# Designing a nanobody against a Vibrio vulnificus recombinase family protein

The target was a recombinase family protein from Vibrio vulnificus, possibly a single domain of it: MKLGLIADDRDRDIQMRALCPVCDEVVVGDMTLLLSRLSPSDVVLVWRIDKLGRSLDELSKRIKDVHSAGAEVRFLHEHVSSRDLEVSQLIEVMRKLEV

The starting nanobody, numbered sequentially along its chain: QVQLQESGGGLVQPGGSLRLSCAASGFTVSNSYVGWFRQAPGKEREFVAASYSDYGVTNYADSVKGRFTISTDNAKNTVYLQMNSLNSGDTAVYYCAANNGRIIPIRGSGDYAYWGQGTQVTVSS

Computed backbone of the complex, before any changes:
């Protein structure tokens, strides 16, 4: 299943327009609800990296939670996946530097 | 206070047409996932069609594809179900329903928080 996650913020409309064509369902603003719906091999679609988390700690934790459910995150704007080695390494380095 | 009111049901001959209306208040239909369900006596309520018109999303049950068309009139805040080529299997109470916006079921029937009272459609044999 392809599950969209949108931040319930001023960019709601552009997130919905990006995700509706490619998702089976979209969860609005609730990471706990998203995680409860995940099955192994599901894909979480997010419009832009900053819409998954507002800090590097939050981003890192949420990616780990998705991976623990056997799923991955794909970011449409950046055209990358949370399982891409370069993305994972960059996020972890930035979190350790607390950028 | 969300309210949904169906209208347009009635008695129709096989092969005939009806147009159902769902007038909504308390929310904007074009920015909501709004659908139609139906329930025949002794059967489970089944999904018919849904739309999220601001984002160009429509879904139809296989049993109605090509015969039914969902549409919206944003000025009247109303969702329509155009039903063509009706047969006896379409006899049911038709309900309008709206999703609460937490999980939007882009493909499929999903969960619906708000329901209308229903309108009877009867296709005479």
């Amino acid at each position: 299943m392809k599950l969209g996650l949108i931040a319930d913020d001023r960019d709601r409309d552009i997130q919905m327009r990006a995700l509706c064509p490619v998702c089976d369902e979209v969860v609005v603003g609730d990471m706990t609800l998203l995680l409860s719906r995940l099955s192994p091999s599901d894909v979480v679609l997010v419009w832009r990296i900053d819409k998954l988390g507002r800090s590097l700690d939050e981003l890192s934790k949420r990616i780990k939670d998705v991976h623990s459910a056997g799923a991955e995150v794909r970011f449409l704007h950046e055209h990358v996946s949370s399982r891409d080695l370069e993305v994972s390494q960059l996020i972890e380095v930035m979190r350790k530097l607390e950028v | 206070q969300v309210q949904l009111q169906e209208s347009g049901g009635g008695l129709v001959q096989p092969g005939g047409s009806l147009r159902l209306s769902c007038a909504a208040s308390g929310f904007t239909v074009s920015n909501s996932y709004v659908g139609w369900f139906r329930q025949a006596p002794g059967k489970e309520r089944e999904f018919v069609a849904a739309s999220y018109s601001d984002y160009g999303v429509t879904n139809y049950a296989d049993s109605v594809k090509g015969r039914f068309t969902i549409s919206t009139d944003n000025a009247k805040n109303t969702v329509y179900l155009q039903m063509n080529s009706l047969n006896s299997g379409d006899t049911a109470v038709y309900y309008c329903a709206a999703n609460n916006g937490r999980i939007i079921p882009i493909r499929g029937s999903g969960d619906y928080a708000y329901w209308g009272q229903g309108t009877q459609v009867t296709v005479s044999s």

All structures and binding outcomes described here were computed, not measured.

## CDR3 and the target's strand

Step 1 applied Y33A/R102L/D111G to the starting design, and predicted affinity increased. In CDR3, Arg102 had formed a salt bridge with target Asp30 and a backbone hydrogen bond with target Val28. Leu102 gave up both but stayed against target Leu33, a natural partner for a hydrophobic side chain. Position 33 in CDR1 made no lasting contact, and Gly111 only grazed target Glu25. In CDR2, Asp54 gained a salt bridge to target Arg12. No single edit could be credited, but together they became the template, the best design so far and the base for further edits.

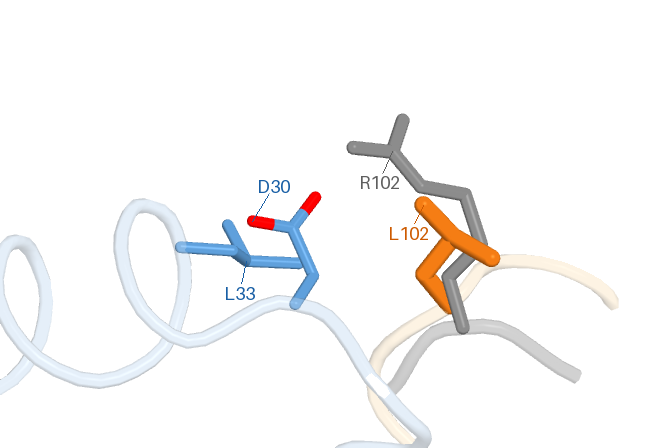
R102L beside target Asp30 and Leu33, with the old side chain gray, the new one orange and target residues blue. Only one of the repeated predictions is pictured each time, with dashes for its possible hydrogen bonds; the discussion ignores those that don't recur across predictions.

Step 2 tried D54I/L102F/G108D, which weakened the modelled interaction. Ile54 could not keep the salt bridge to target Arg12, and Phe102 exchanged contact with target Leu33 for a backbone bond to Val28. Asp108 paired with target Arg37 but also sat near the like charge of target Glu25, which may have offset the benefit. The template was unchanged.

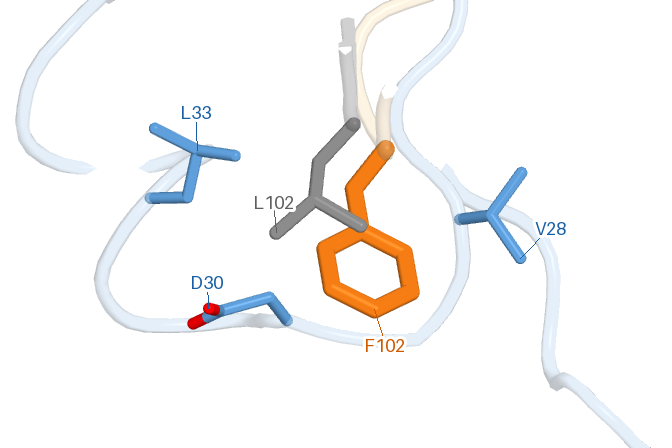
L102F with target Val28, Asp30 and Leu33.

With D54M/L102G/G111R in step 3, predicted affinity fell sharply. Met54 kept a backbone bond to target Arg12 but no salt bridge, and Gly102 had no side chain to lay against target Leu33. Arg111 met the reverse of Asp108's situation, attracted by target Glu25 but close to positive Arg37. These neighbouring opposite charges seemed to make an awkward site for either sign.

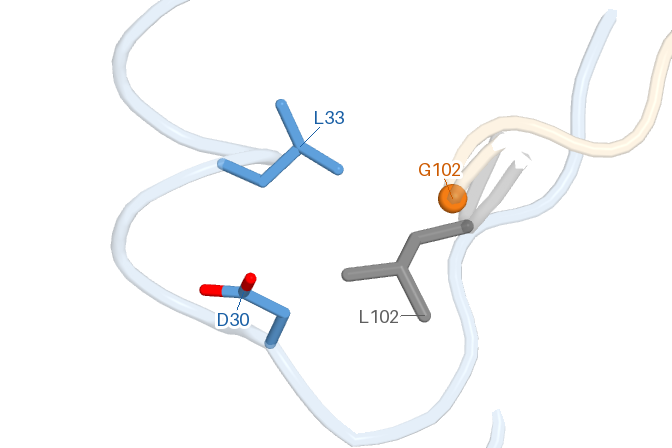
L102G near target Asp30 and Leu33.

## Where CDR2 and CDR3 meet the helix

Step 4, V57I/P105L/R107H, made the modelled interaction much weaker, and the variant could not be placed reliably on the target. In the template, Val57 rested on the target's helix at Met16, Arg17 and Cys20, while Pro105 and Arg107 only brushed the region around target Asp24. A larger residue at 57 might have crowded the helix, or losing proline might have loosened CDR3.

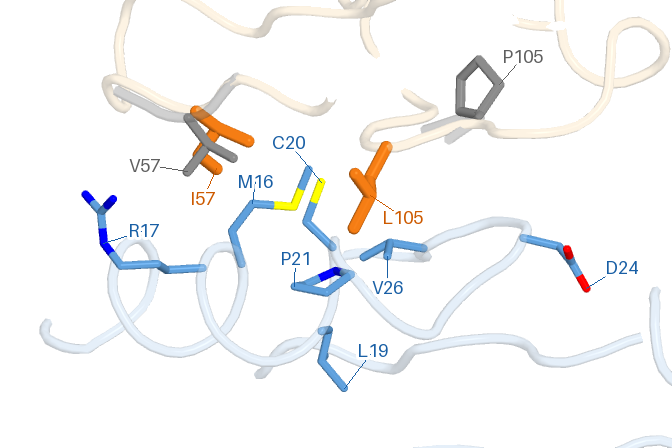
V57I and P105L, laid onto the template's pose, near target Met16, Arg17, Cys20, Pro21 and Asp24.

Step 5 combined D54P/V57G/L102W/I104V. Predicted affinity dropped steeply, again without a dependable binding position. The edits removed the charge facing target Arg12 and the valine on the helix, put a bulky ring beside target Leu33, and shortened Ile104, which had touched target Val26 and bonded to its backbone. Any of these could have contributed.

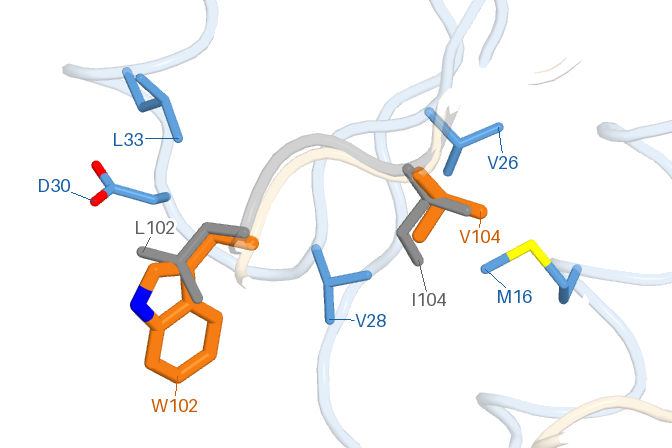
I104V and L102W with target Met16, Val26, Val28, Asp30 and Leu33.

After Y52V/N99D/N100T/L102D in step 6, the modelled interaction was far weaker. Val52 lost the tyrosine's contacts with target Met16 and Cys20, and Asp54 let go of target Arg12. CDR3 positions 99 and 100 had no regular target partner before or after. Asp102 hardly reached target Leu33, and a carboxylate was plausibly a poor match for that oily surface.

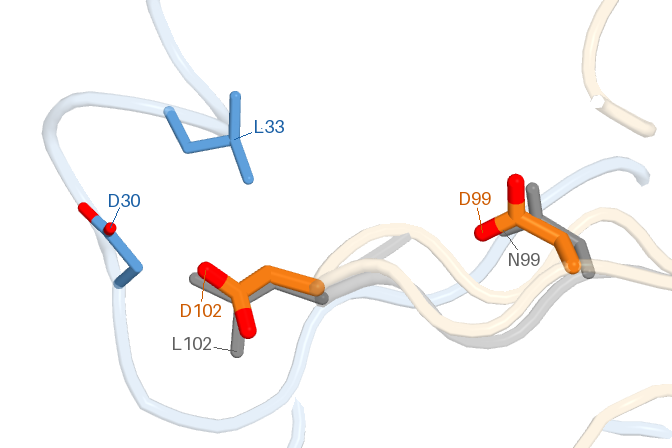
L102D and N99D, shown with target Asp30 and Leu33.

Step 7 introduced Y55F/N59G/I106W/G108K, and predicted affinity decreased greatly. Ile106 had nestled among target Cys20, Cys23, Asp24, Glu25 and Val26, with a backbone bond to Asp24. Trp106 held only Cys20, suggesting that it was too large for the space. In CDR2, Phe55 stayed on the helix but Gly59 lost target Cys20. Lys108 gained a backbone bond to target Asp24 while bringing positive charge near target Arg37.

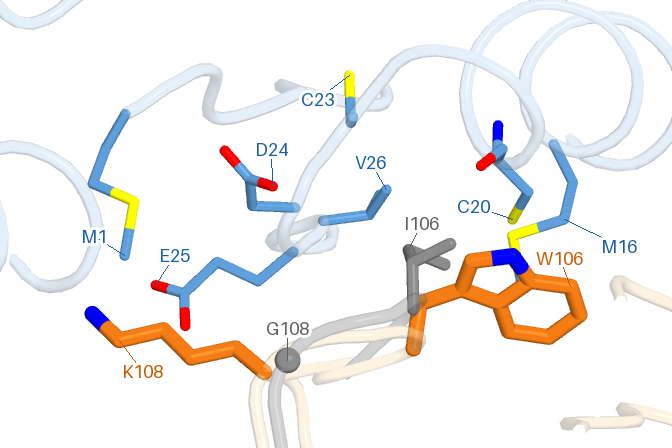
I106W and G108K among target Met1, Cys20, Cys23, Asp24, Glu25 and Val26.

In step 8, Y55L/V57P/I104V/I106S weakened the modelled interaction severely, leaving the binding position uncertain. All the replaced residues had touched the target: Tyr55 and Val57 on its helix, Ile104 on its strand and Ile106 between the two. Shrinking side chains in both loops probably removed too much hydrophobic surface, and proline may have distorted CDR2. The step 1 design remained the template.

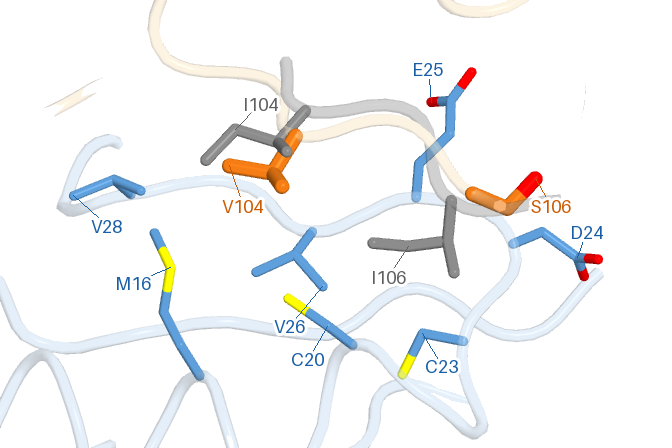
I106S and I104V with target Met16, Cys20, Asp24, Glu25, Val26 and Val28.

## CDR2 and its neighbours

Step 9 made the edits S30R/Y52I, and the modelled interaction got stronger. Position 30 in CDR1 stayed clear of the target. Tyr52 had leaned on target Met16 and Cys20, whereas Ile52 only skimmed Cys20, so its own contacts did not explain the gain. Elsewhere, Ile104 picked up target Met16 and Val28, and Leu102 formed a backbone bond with Val28. Removing the ring may have let CDR3 settle more closely. This became the template.

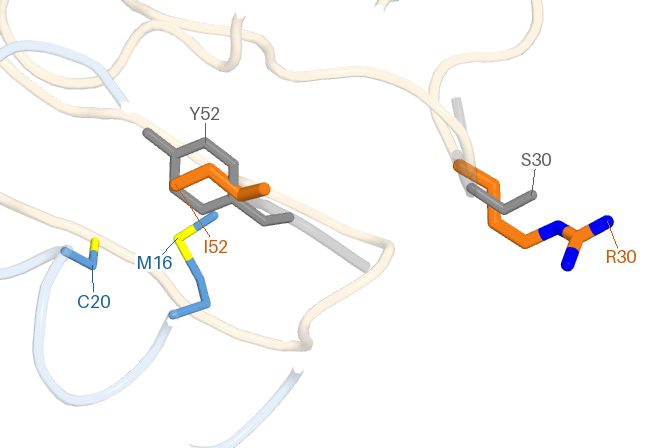
Y52I and S30R, shown with target Met16 and Cys20.

Step 10, Y55Q/N59Y/I103R/G108R, brought a large decrease in predicted affinity and no trustworthy model of the complex. Ile103 had lain against target Glu25, Leu33 and Arg37, so arginines at 103 and 108 could both have met repulsion from Arg37. The edits also removed Tyr55's ring from the helix and replaced Asn59, which had hydrogen-bonded to the backbone of target Cys20.

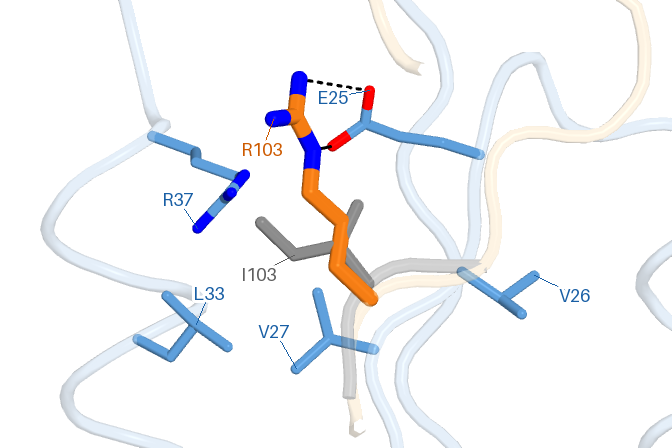
I103R with target Glu25, Val26, Val27, Leu33 and Arg37.

Y55D/I104G followed in step 11 and left the modelled interaction far weaker, with no convincing placement. Tyr55 had covered target Arg12, Asp13 and Met16, and Ile104 had bridged helix and strand through target Met16, Val26 and Val28. Both edits therefore withdrew cover from Met16. Aspartate might also have repelled target Asp13, and glycine might have made the backbone pairing with Val26 too flexible.

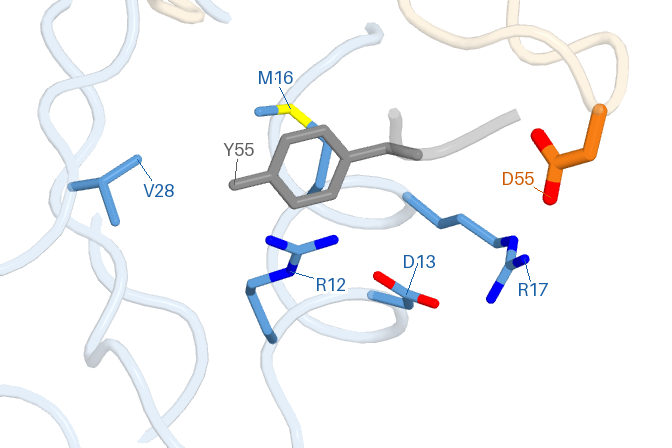
Y55D, laid onto the template's pose, with target Arg12, Asp13, Met16 and Arg17.

## The target's loop around Asp24

Step 12 tested N59F/L102N/I103Y/I106T, and predicted affinity went down markedly. Thr106 added hydrogen bonds to the backbone of target Cys23 and Asp24, while Phe59 traded its predecessor's hydrogen bond for nonpolar contact with target Cys20 and Pro21. However, Asn102 lost the backbone bond to target Val28, and Tyr103 no longer touched target Leu33. The new polar contacts apparently did not make up for the losses.

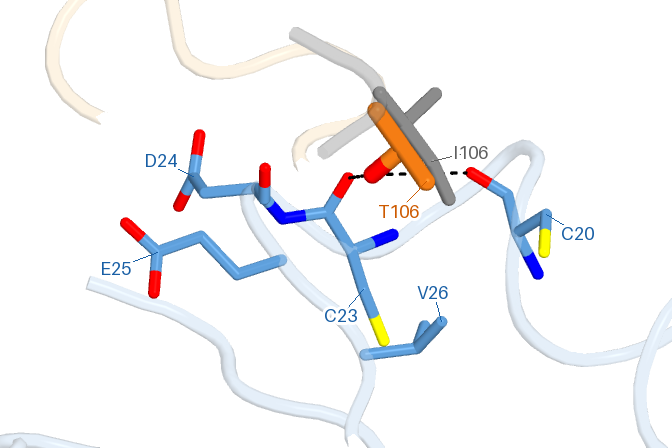
I106T among target Cys20, Cys23, Asp24, Glu25 and Val26.

With N31D/N100V/G108N in step 13, predicted affinity stayed about the same. Positions 31 and 100 lay away from the target throughout. Asn108 kept glycine's backbone bond to target Asp24, touched target Met1 and hydrogen-bonded to target Glu25 without bringing a charge, while Asn59 slipped off target Cys20. The added contacts gave no net benefit, and the step 9 template stayed.

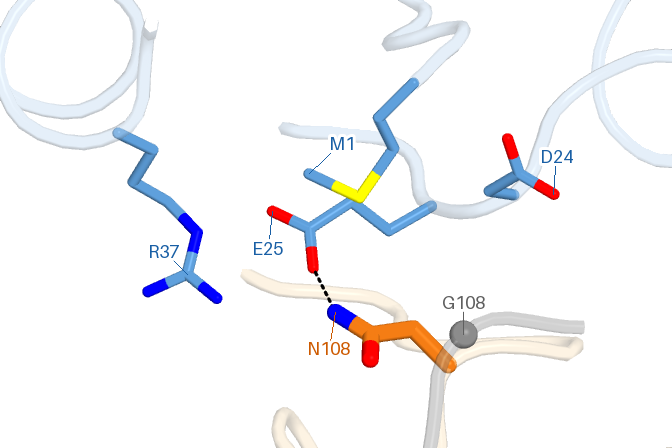
G108N with target Met1, Asp24, Glu25 and Arg37.

Step 14 used S32A/D54E/N100V/G108N, and predicted affinity increased. Asn108 made the same contacts as in step 13, so the difference presumably came from S32A, D54E or the absence of N31D. Ala32 and Glu54 had no lasting target contact, so any effect was probably indirect. Val57 and Asn59 did engage target Pro21, and Ile106 gained target Glu25. All four edits were carried into the new template.

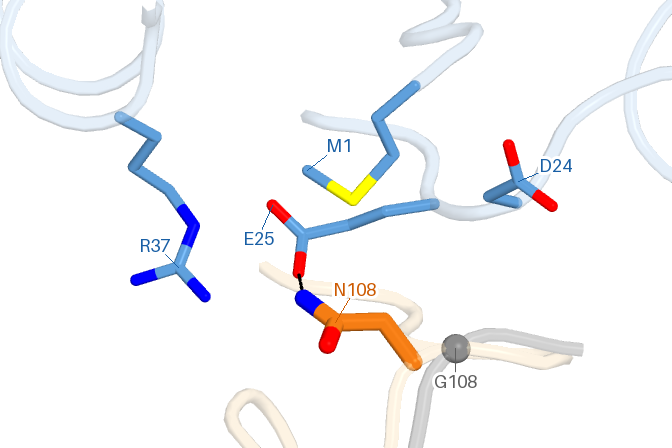
G108N in this variant, beside target Met1, Asp24, Glu25 and Arg37.

## The patches around Met16 and Leu33

In step 15, Y55F/L102V/I103T/I104L made the modelled interaction much weaker. Phe55 remained on the helix but lacked the tyrosine's hydrogen bond to target Arg12, although Glu54 gained a salt bridge there. Leu104 preserved isoleucine's contacts. Shorter Val102 lost target Leu33, and polar Thr103 only grazed its former partners. Leaving Leu33 largely uncovered was a plausible cause, though it was not isolated.

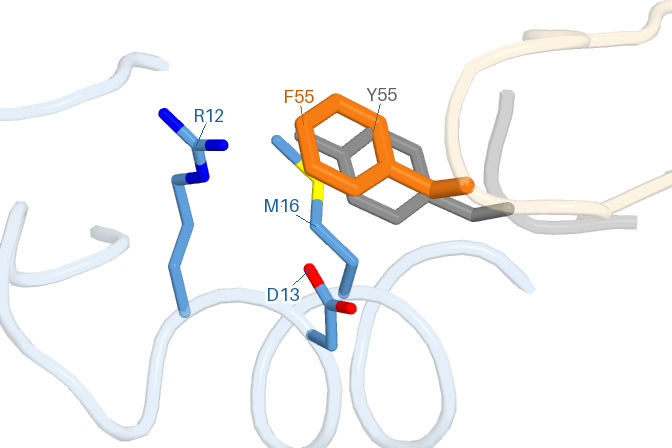
Y55F with target Arg12, Asp13 and Met16.

Predicted affinity fell a long way in step 16 with L102I/I106S, and the nanobody found no reliable position. Leu102 had fitted against target Val28 and Leu33, and isoleucine, though equal in size, branches closer to the backbone. Serine removed the hydrophobic bulk that Ile106 had set against target Cys20 and Glu25. That edit had also featured in step 8, which made it a suspect, but it was never tried alone.

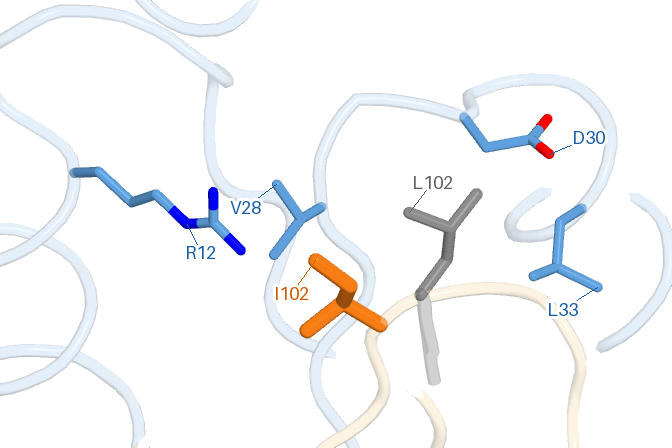
L102I with target Arg12, Val28, Asp30 and Leu33.

Step 17, Y55K/I103V/N108D, greatly weakened the modelled interaction. Lys55 formed a salt bridge with target Asp13 but gave up target Met16 and the bond to Arg12. Val103 kept target Leu33 and Arg37 but lost Glu25. Asp108 replaced a hydrogen bond to that same glutamate with a like-charge encounter, as unpromising chemically as it had been in step 2.

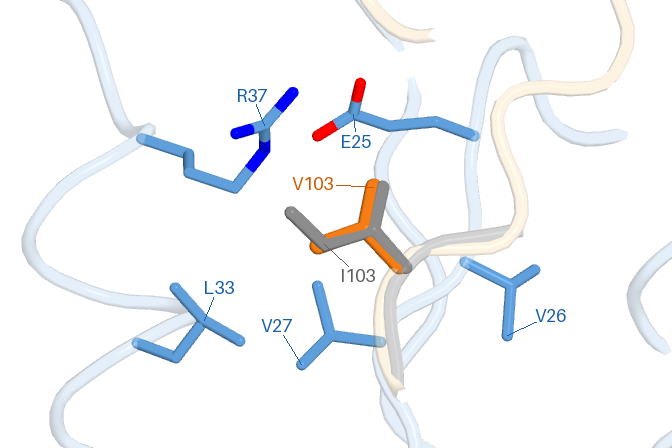
I103V with target Glu25, Val26, Val27, Leu33 and Arg37.

Y55M/R107N, in step 18, decreased predicted affinity. Met55 still touched target Asp13 and Met16 and made a backbone bond to Arg17, but lost the hydrogen bond to Arg12. Asn107 kept arginine's contacts with target Asp24 and added a hydrogen bond. Meanwhile, Val57 and Asn59 both released target Pro21, suggesting that CDR2 sat less snugly.

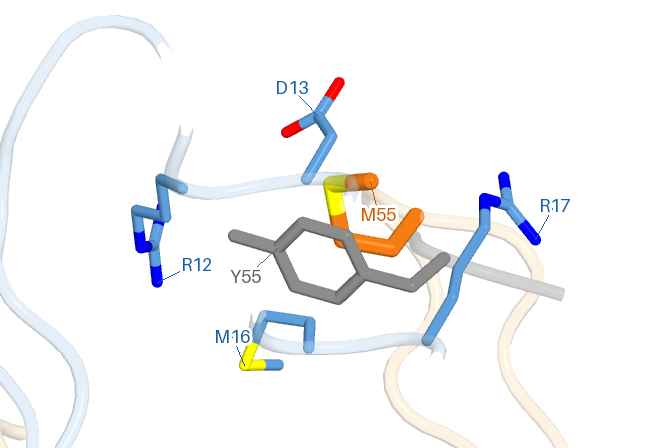
Y55M with target Arg12, Asp13, Met16 and Arg17.

Step 19 tried Y55T/I103F, and the modelled interaction got weaker. Thr55 reached only target Met16. Phe103, like Tyr103 earlier, kept target Glu25 and Arg37 but missed Leu33, so a flat ring seemed a poorer fit than isoleucine. Asn108 also lost target Met1 and its backbone bond to Asp24. The template was retained.

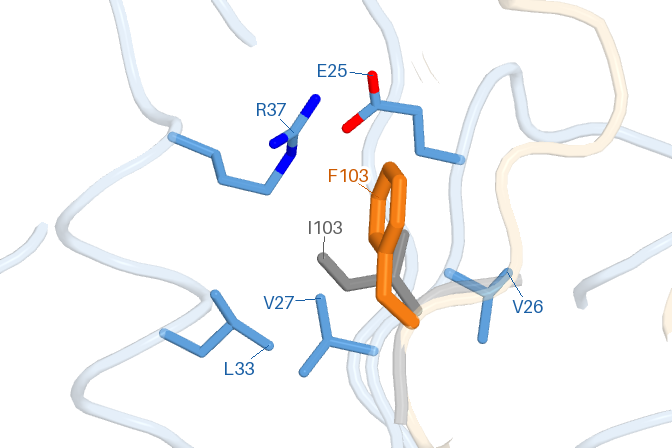
I103F with target Glu25, Val26, Val27, Leu33 and Arg37.

## What this target wants from a binder

The best design was that of step 14, carrying S30R/S32A/Y33A/Y52I/D54E/N100V/R102L/G108N/D111G. Its predicted affinity was far higher than that of the start, and its interface was modelled with confidence.

Its sequence: QVQLQESGGGLVQPGGSLRLSCAASGFTVRNAAVGWFRQAPGKEREFVAASISEYGVTNYADSVKGRFTISTDNAKNTVYLQMNSLNSGDTAVYYCAANVGLIIPIRNSGGYAYWGQGTQVTVSS

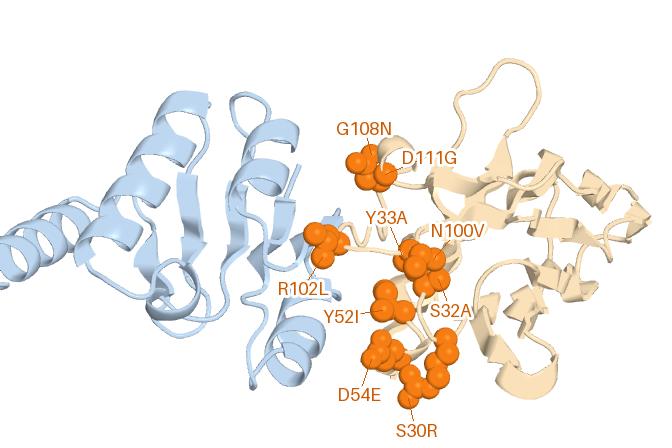
The whole final complex, with the target pale blue, the binder pale orange and side chains that differ from the start as orange spheres.

The predictions favored a CDR3 that paired its backbone with target Asp24, Val26 and Val28 and presented medium-sized aliphatic side chains. Leu102 and Ile103 covered target Leu33, Ile104 joined target Met16 to Val26, and Ile106 lay against target Cys20. Arg107 and neutral Asn108 held the edge around target Asp24 and Glu25. In CDR2, they favored Tyr55, with both a ring and a hydroxyl for target Arg12, Asp13 and Met16, along with compact Val57 and hydrogen-bonding Asn59 at target Cys20 and Pro21. Position 52 did not need its ring.

The predictions disfavored variants that replaced Tyr55, made the CDR3 hydrophobic residues smaller, polar or aromatic, or added charge near target Glu25 and Arg37. New salt bridges and hydrogen bonds did not rescue designs that lost nonpolar contact. Because edits always came in groups, these preferences were inferences from the overall pattern.